# Fitting a nanobody to the loops of a lipocalin-like protein

The surface this nanobody covers is made mostly of loops, with hydrophobic side chains lying among charged ones. It belongs to a lipocalin-like domain-containing protein from Planctomycetia. Every structure and effect here is computed; none is measured.

Target: MPAEFSNDASLVGCWRVEATDMIEGRTVSLIGGLPGEYVEFTDDGRYRVDLLDRRPSEGPFERVRSDFGPGLNFWIEGLESLITRCLYEIDGDSLTICIAGDYGPRPVAVRRDDDKLWCVKTFRRCERPRRRRK

Starting binder: QVQLQESGGGLVQPGGSLRLSCAASGSTSGIDIMGWYRQAPGKQRELVAAISRVGIIIYADSVKGRFTISRDNAKNTVYLQMNSLKPEDTAVYYCTAYEAGILPLYWGQGTQVTVSS

Predicted complex (target, then binder):
């Protein structure tokens, strides 16, 4: 059975990256970017990324249930068959997302696994950053 | 920062062929998806084709069977072979690159493709 959609409201809001794994010597610039950058998840299914060195961008996401915990799918608008599949955990103001690389299957645990290309990012809930004059 | 340089555009008769190339340079280690968008005058920019680092390919319905995307990961270069060209393919074609599963999207300067008698 495919994973069912969910409505986990605790994911909604702004999250600042605290830590992120590297895969194969690359800095993993997956959802939310590098430490100090952030992502916002909206209740209507849009993520917004404000990468301090690059233009802000956004795209669609969906929340899902899985046998191993709450999941997250996201993609780039128009590239719907290239889905990034995630498993996540929220504990208060702390969010941990395990991200499957190379469009692989959803992780079954929130942990790094170099053989399966699972990387982990940790976030702290934050206030929406104010716009900065360029 | 990533810079994208397109080449291969031009004027061609209906039914003809062109091959576009786009080379990425700069800080390219995070690039996952490369592809092509196009924009005709007065129209919205639309996806033409995209290819992931691991070879997963997407085509717009309007170009399936006529266009072929490929890439050389060692050269950070993406190619678009455009066959059986039609006047409606006339547009500025933009090379794009995406970092691993997130934006921002990098854009080239664009190359004009014109299909007319």
């Amino acid at each position: 059975m495919p994973a069912e959609f969910s409505n986990d409201a605790s994911l909604v809001g702004c999250w600042r990256v605290e830590a992120t794994d590297m895969i194969e010597g690359r800095t993993v610039s997956l959802i939310g970017g590098l430490p100090g950058e952030y992502v916002e998840f909206t209740d209507d299914g849009r993520y917004r990324v404000d990468l301090l060195d690059r233009r802000p961008s956004e795209g669609p996401f969906e929340r899902v249930r899985s046998d191993f915990g709450p999941g997250l799918n996201f993609w780039i608008e128009g590239l719907e068959s290239l889905i990034t599949r995630c498993l996540y955990e929220i504990d208060g103001d702390s969010l941990t997302i395990c991200i499957a690389g190379d469009y692989g299957p959803r992780p079954v645990a929130v942990r790094r696994d170099d053989d399966k290309l699972w990387c982990v990012k940790t976030f702290r809930r934050c206030e929406r950053p104010r716009r900065r004059r360029k | 920062q990533v810079q994208l340089q397109e080449s291969g555009g031009g004027l061609v008769q209906p039914g003809g062929s062109l091959r576009l190339s786009c080379a990425a340079s700069g800080s390219t280690s995070g690039i996952d998806i490369m592809g092509w968008y196009r924009q005709a005058p007065g129209k919205q920019r639309e996806l033409v084709a995209a290819i992931s680092r691991v070879g997963i390919i997407i085509y717009a319905d309007s170009v399936k069977g006529r266009f072929t995307i490929s890439r050389d990961n060692a050269k950070n270069t993406v190619y678009l072979q455009m066959n059986s060209l039609k006047p409606e393919d006339t547009a500025v074609y933009y090379c794009t690159a995406y970092e691993a599963g997130i934006l921002p999207l990098y854009w080239g300067q664009g190359t004009q493709v014109t299909v007319s008698s």

Numbering runs sequentially along each chain, not by an antibody scheme. At the outset, the binder's CDR1 and CDR2 cover the target's Leu79, Leu82, Asp102 and Tyr103, while CDR3 reaches Leu30, Arg54 and Ile76. Each candidate makes substitutions in the current lead, initially the starting binder, and is compared with it.

## CDR2 and the far end of CDR3

Is the Arg53→Gln/Ile58→Leu/Tyr106→Lys candidate a weaker or stronger partner for the target?

Result: Weaker, by prediction, and it has no reliable placement. In the lead, Arg53 forms a salt bridge with the target's Asp102, Ile58 rests on its Leu79 and Leu82, and Tyr106 grazes its Arg54. Neutral glutamine cannot keep the charge pairing, a plausible but untested cause.

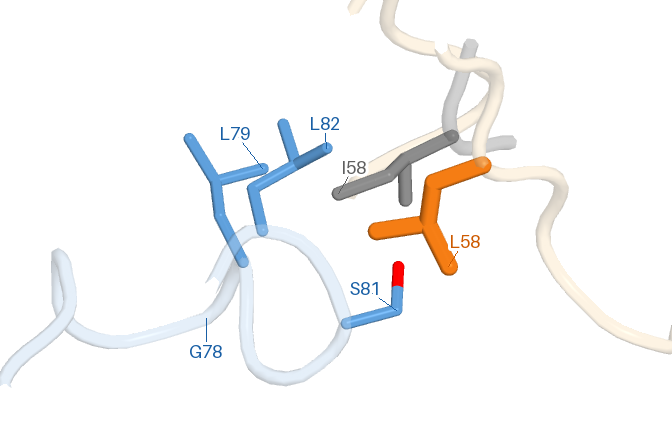
Ile58→Leu, with the old side chain gray, the new one orange and the target's Gly78, Leu79, Ser81 and Leu82 blue. Each close-up shows one of several predicted models, with close polar atoms joined by dashes; the text counts only contacts that most of the models share.

Is Gly101→Pro/Pro104→Asp/Tyr106→Arg harmful or helpful?

Result: Neither, in the model, so the lead stays. Position 101 still brushes the target's Leu30, Asp104 lies against its Arg54 as proline did, and Arg106 gives up a marginal contact. The new acid forms no salt bridge.

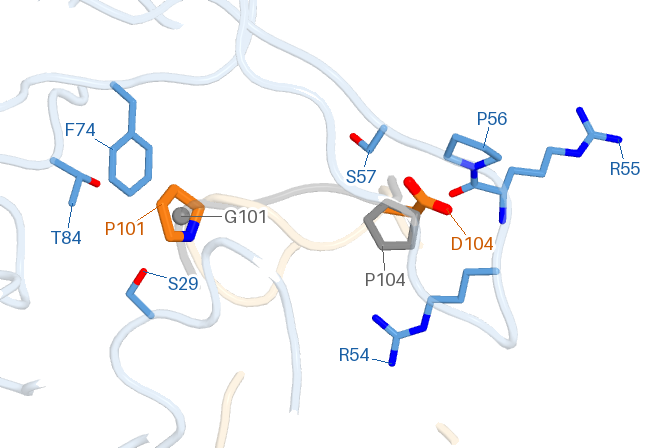
Gly101→Pro/Pro104→Asp near the target's Ser29, Arg54, Arg55 and Pro56.

What's the verdict on Ile58→Gln/Leu103→Ala/Pro104→Leu?

Result: Favourable: predicted binding improves, and this becomes the current lead. Gln58 keeps isoleucine's contact with the target's Leu79, gives up Leu82, and hydrogen-bonds to the backbone of Gly78, Glu80 and Ser81 and the side chains of the latter two. An amide suits such a loop because it both donates and accepts hydrogen bonds.

Position 103 moves from the target's Ser57 and Ile76 to Leu30 and Val49, while position 104 lets go of Arg54. The new bonds are an appealing explanation, but the substitutions share the credit.

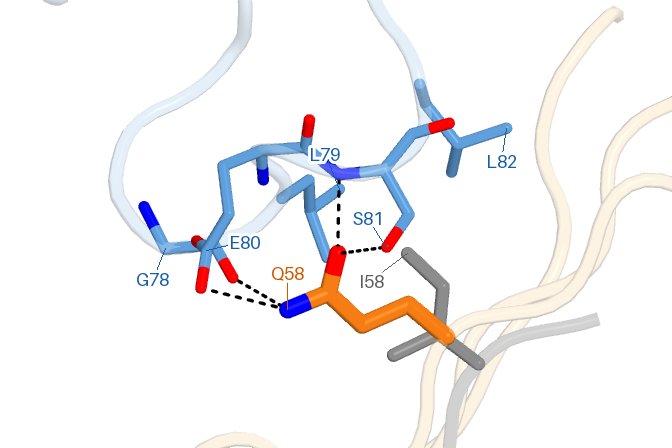
Ile58→Gln beside the target's loop from Gly78 to Leu82.

What does Ser29→Glu/Gln58→Ile/Ala103→Lys do to affinity?

Result: It sharply reduces predicted affinity, leaving the binding position uncertain. Isoleucine cannot make Gln58's hydrogen bonds, lysine brings charge where Ala103 met the target's Leu30 and Val49, and Ser29 only skimmed its Arg26. The starting binder docks with Ile58, so that reversal is probably not the whole story.

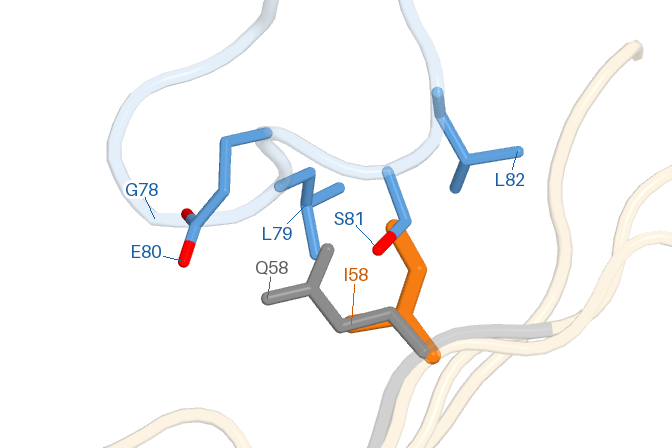
Gln58→Ile near the target's Gly78 to Leu82, with the candidate laid onto the earlier pose.

Is Leu104→Lys affinity-enhancing, affinity-reducing or affinity-neutral?

Result: Affinity-neutral, as computed, and it is not kept. Leucine has no lasting contact and lysine merely grazes the target's Arg55, which suggests a position with little to do.

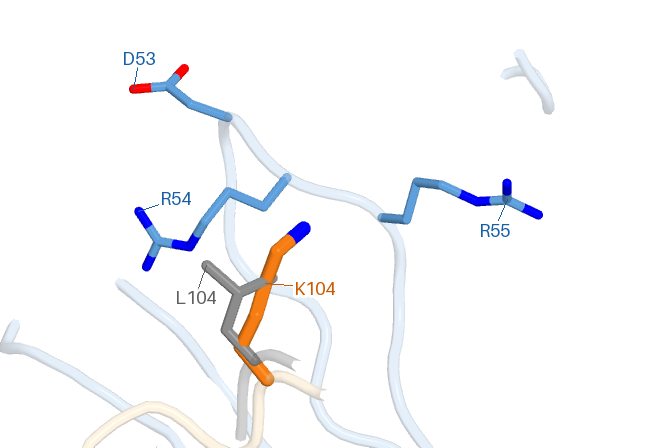
Leu104→Lys near the target's Asp53, Arg54 and Arg55.

## The Tyr103 patch and the base of CDR3

What is the net effect on binding of Ile33→Phe/Ser52→Met/Val54→Asn?

Result: A large predicted loss, with no dependable docking. In the lead, Ile33 and Ser52 both meet the target's Tyr103, Ile33 also touches its Leu82, and Val54 lies against its Asp102. Enlarging two residues around one ring may overcrowd it.

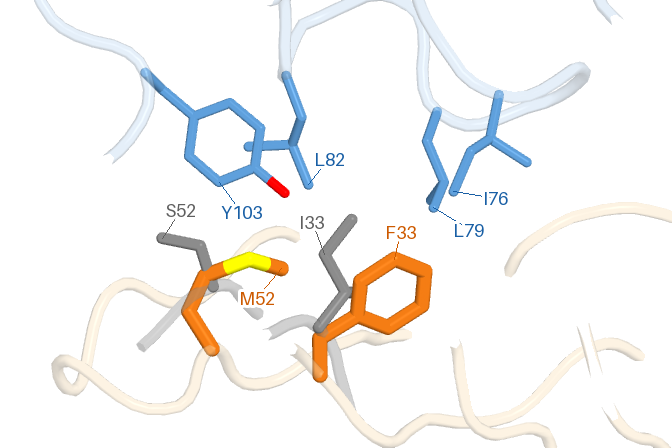
Ile33→Phe/Ser52→Met near the target's Ile76, Leu79, Leu82 and Tyr103.

Does Gln58→His/Tyr98→Asn/Ala103→Leu make a weaker or stronger partner?

Result: Much weaker, the prediction says, and the complex is poorly defined. Histidine's rigid ring may be unable to copy Gln58's hydrogen bonds. Tyr98, on the target's Leu30 and Ile76, and Ala103, on its Leu30 and Val49, change too, so the cause stays open.

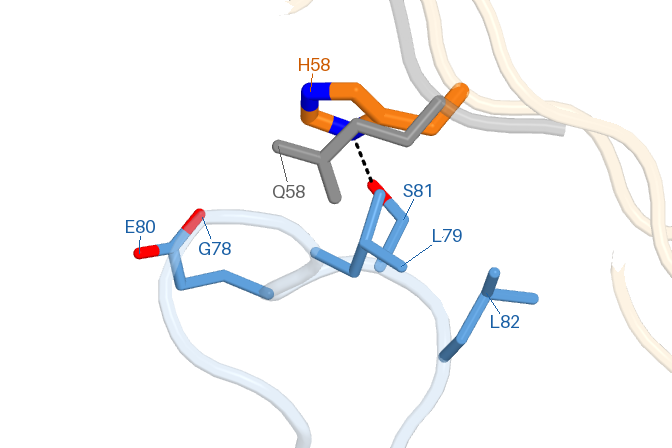
Gln58→His beside the target's Gly78 to Leu82.

Is Tyr98→Asn alone harmful or helpful?

Result: Helpful, in the model, and it joins the current lead. Asparagine keeps the contact with the target's Ile76 but leaves Leu30, as does the binder's Ala103. The pose shifts, and the binder's Asp32 no longer sits close to the like-charged target Asp102. Removing the ring may let the binder settle more comfortably.

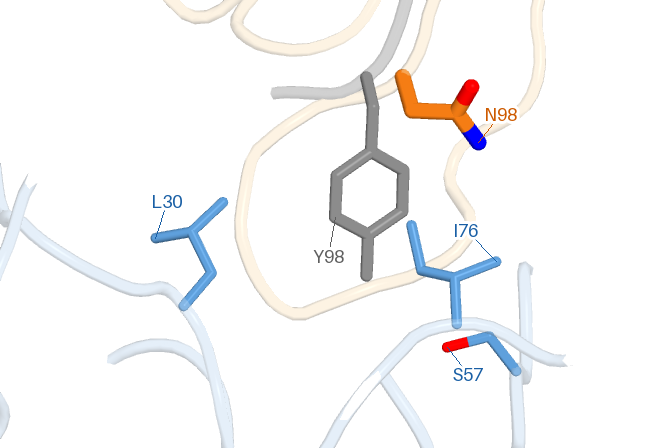
Tyr98→Asn near the target's Leu30, Ser57 and Ile76.

What's the verdict on Ser52→Ala/Gly101→Ser/Ala103→Leu?

Result: Neutral: predicted binding is about unchanged, and the lead stays. Ala52 meets the target's Tyr103 as serine did, and position 101 remains peripheral. Where alanine only brushed the target's Ser57, Leu103 bonds to it through the backbone and nestles against Leu30, Ile31, Tyr47 and Phe74. The contacts do not explain why this brings no gain.

With Asn98 and Leu103 both tolerated here, His58 looks the likeliest cause of the earlier loss.

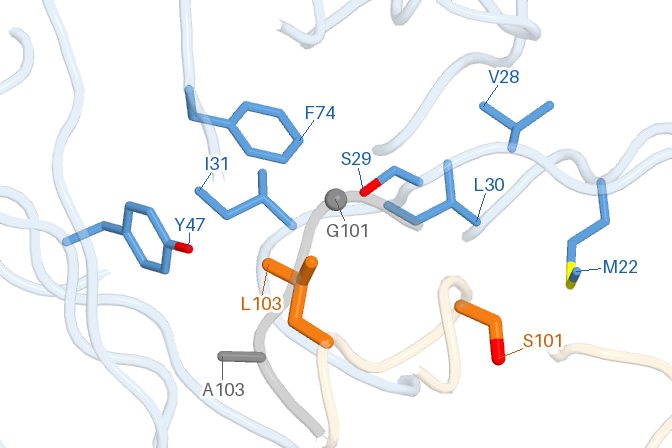
Ala103→Leu/Gly101→Ser near the target's Leu30, Ile31, Tyr47 and Phe74, with the old binder laid onto the new pose.

## The Gly78 to Ser81 loop and its surroundings

What does Gln58→Asn do to affinity?

Result: It lowers predicted affinity. Asparagine retains several of glutamine's contacts but loses the hydrogen bonds to the target's Gly78 backbone and Glu80 side chain. The same amide on a stalk one carbon shorter apparently cannot span the whole loop.

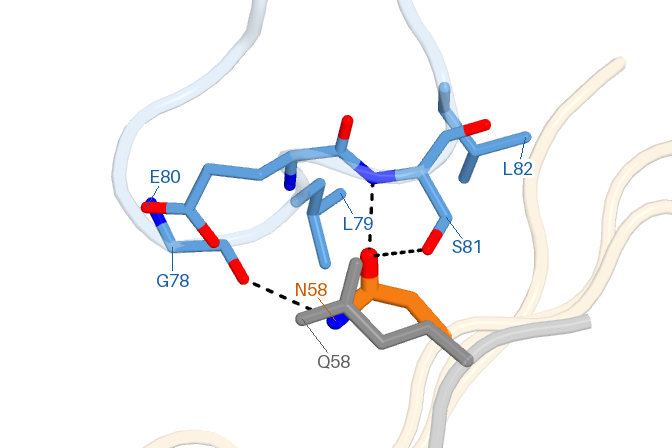
Gln58→Asn beside the target's Gly78 to Leu82.

Is Asp32→Tyr/Asn98→Leu/Ala100→Met affinity-enhancing, affinity-reducing or affinity-neutral?

Result: Strongly affinity-reducing, as computed, with no trustworthy pose. The candidate replaces Asp32, which hydrogen-bonds to the target's Tyr103, Asn98 on its Ile76, and Ala100, which skims its Val28 to Leu30. Added bulk or the loss of aspartate's bond could be responsible.

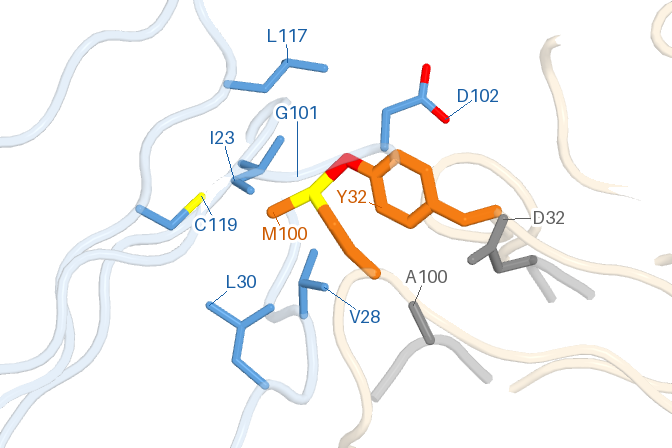
Ala100→Met/Asp32→Tyr near the target's Val28, Leu30 and Asp102.

What is the net effect on binding of Leu104→Pro?

Result: No net effect is predicted, so leucine stays. A glancing contact with the target's Arg55 gives way to one with its Ile76. Again, the side chain here seems to matter little.

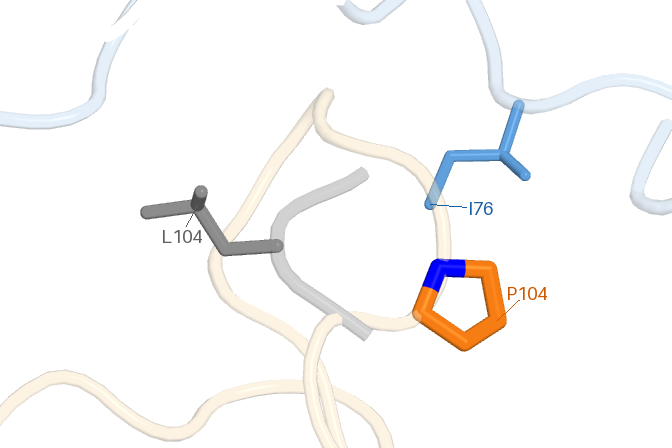
Leu104→Pro near the target's Ile76, with the old binder laid onto the new pose.

Is the Gln58→Leu/Asn98→Val/Ala100→Ser candidate a weaker or stronger partner?

Result: Far weaker, by prediction, and it cannot be placed with confidence. Leucine has no polar group to replace Gln58's bonds to the target's loop. Valine also alters the contact with the target's Ile76, and serine a faint one near Val28, so the blame is shared.

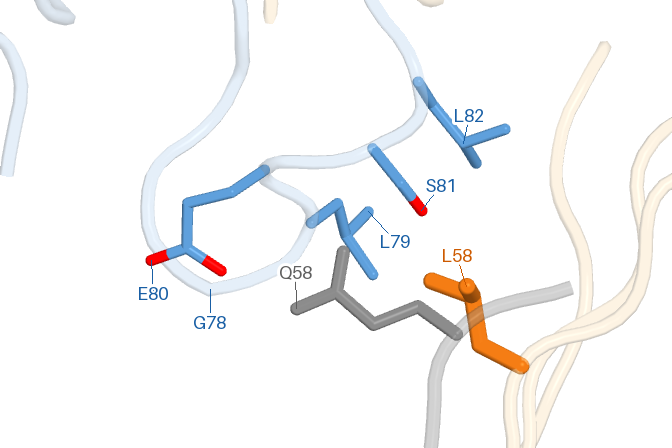
Gln58→Leu beside the target's Gly78 to Leu82.

Is Gly30→Ser/Gln58→Asn/Ile102→Ser harmful or helpful?

Result: Very harmful, in the model. Position 30 stays out of steady contact. Asn58 holds the target's Gly78 and Ser81 but loses Leu79 and Glu80. Ile102 rested on the target's Leu30 and Val49, whereas serine only grazes Ile76. The drop exceeds that of Asn58 alone, perhaps because this hydrophobic contact goes too.

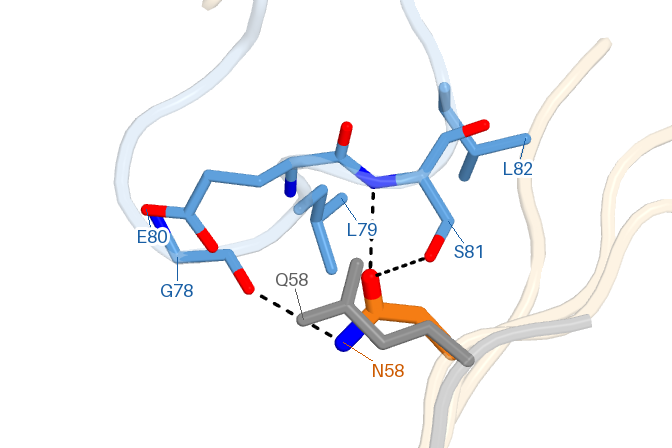
Gln58→Asn, as part of this combination, near the target's Gly78 to Leu82.

What's the verdict on Val54→His/Ile56→Trp/Gln58→Phe?

Result: Very unfavourable, with much weaker predicted binding and no settled pose. Rings replace Val54 on the target's Asp102, Ile56 on its Leu82 and Tyr103, and the hydrogen-bonding Gln58. This face of CDR2 probably lacks room for them all.

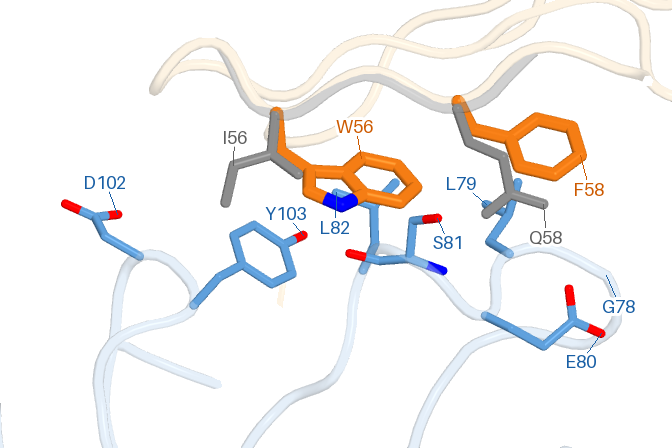
Gln58→Phe/Ile56→Trp near the target's Gly78 to Leu82, Asp102 and Tyr103, with the candidate laid onto the earlier pose.

## CDR1 and the Glu24 to Leu30 loop

What does Ser29→Phe/Gly30→Arg/Ala100→Leu do to affinity?

Result: It raises predicted affinity, and all three enter the current lead. Positions 29 and 30 had no steady contact; now Phe29 brushes the target's Arg54 and Arg30 forms a salt bridge with its Glu24. Leu100 rests on the target's Val28, which alanine only skimmed.

The binder's Ala103 and Leu105 also gain the target's Tyr47 and Ile76 respectively, while Gln58 loses its bond to the Ser81 side chain. Longer side chains seem to reach unused surface, though none is tested alone.

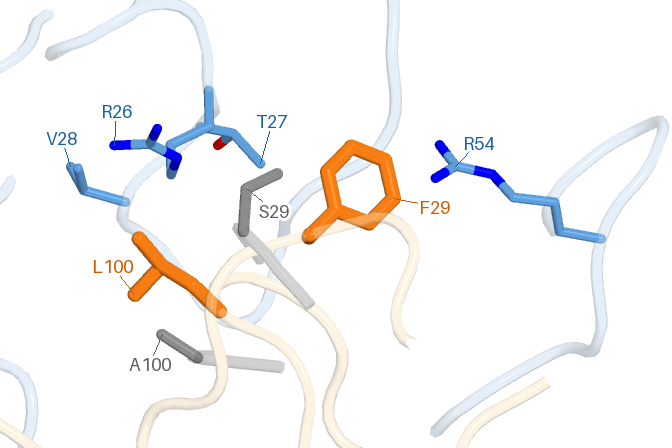
Ala100→Leu/Ser29→Phe near the target's Arg26, Thr27, Val28 and Arg54.

Is Gly101→Met/Ile102→Leu/Leu105→Trp affinity-enhancing, affinity-reducing or affinity-neutral?

Result: Affinity-reducing, as computed, so it is set aside. Positions 101 and 102 had only light contacts. Met101 now touches the target's Val28 and Cys119 and makes backbone hydrogen bonds with its Ser29 and Leu30, while Leu102 meets its Arg26. Trp105 adds the target's Leu79 to Ile76. The binder's Ala103 loses Tyr47, but the mostly richer contacts do not explain the decline.

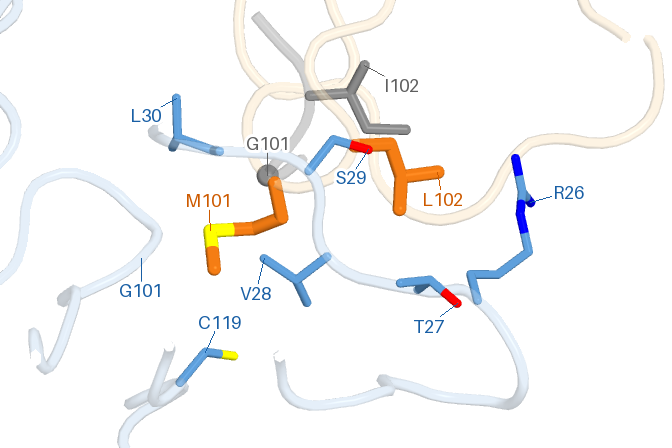
Gly101→Met/Ile102→Leu near the target's Arg26 to Leu30 and Cys119, with the old binder laid onto the new pose.

What is the net effect on binding of Ile33→Met?

Result: A large predicted loss. Isoleucine touches the target's Leu79, Leu82 and Tyr103 together, but methionine keeps only Leu79. Both are hydrophobic, so the compact, branched shape is probably what counts.

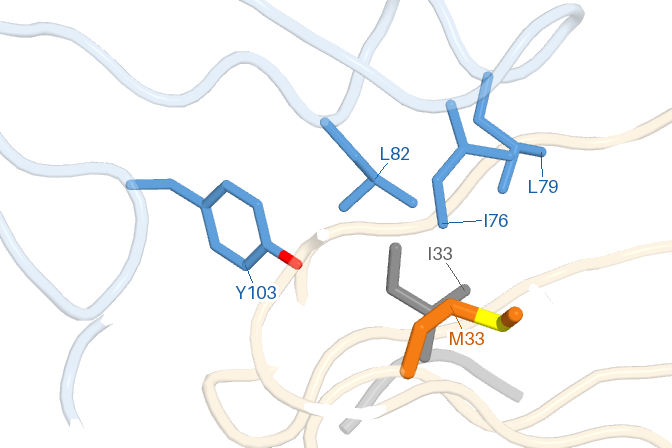
Ile33→Met near the target's Ile76, Leu79, Leu82 and Tyr103.

## What this target wants

The best design carries Ser29→Phe/Gly30→Arg/Ile58→Gln/Tyr98→Asn/Ala100→Leu/Leu103→Ala/Pro104→Leu. It has a confidently modelled interface and is predicted to bind far better than the start.

Final binder: QVQLQESGGGLVQPGGSLRLSCAASGSTFRIDIMGWYRQAPGKQRELVAAISRVGIIQYADSVKGRFTISRDNAKNTVYLQMNSLKPEDTAVYYCTANELGIALLYWGQGTQVTVSS

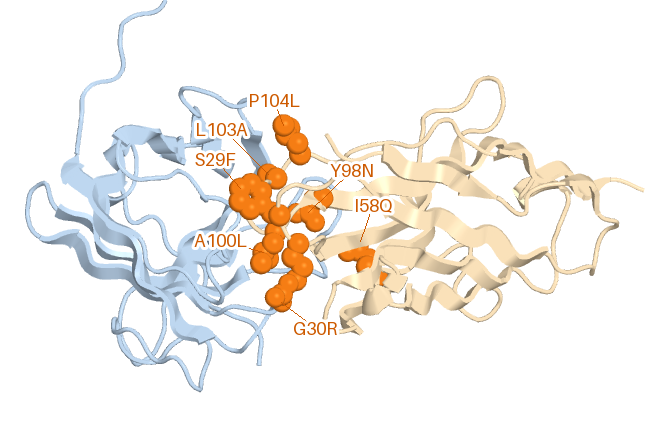
The whole final complex, with the target pale blue, the binder pale orange and the side chains that differ from the start as orange spheres.

Single substitutions give the clearest advice. The predictions favour branched Ile33 against the target's Leu79, Leu82 and Tyr103, a full-length Gln58 amide for its Gly78 to Ser81 loop, and asparagine over tyrosine at position 98, beside its Ile76.

With less direct evidence, they favour keeping Asp32, a small residue at 52 and Ile56 around the target's Tyr103, with Arg53 and Val54 at its Asp102. At the rim, Arg30 suits the target's Glu24 and Leu100 its Val28. Binder position 104 appears tolerant, and 103 can take alanine or leucine.

The predictions argue against methionine at 33, shortening Gln58 or removing its amide, and crowding CDR2 with large side chains. Extra contacts alone do not guarantee better predicted binding.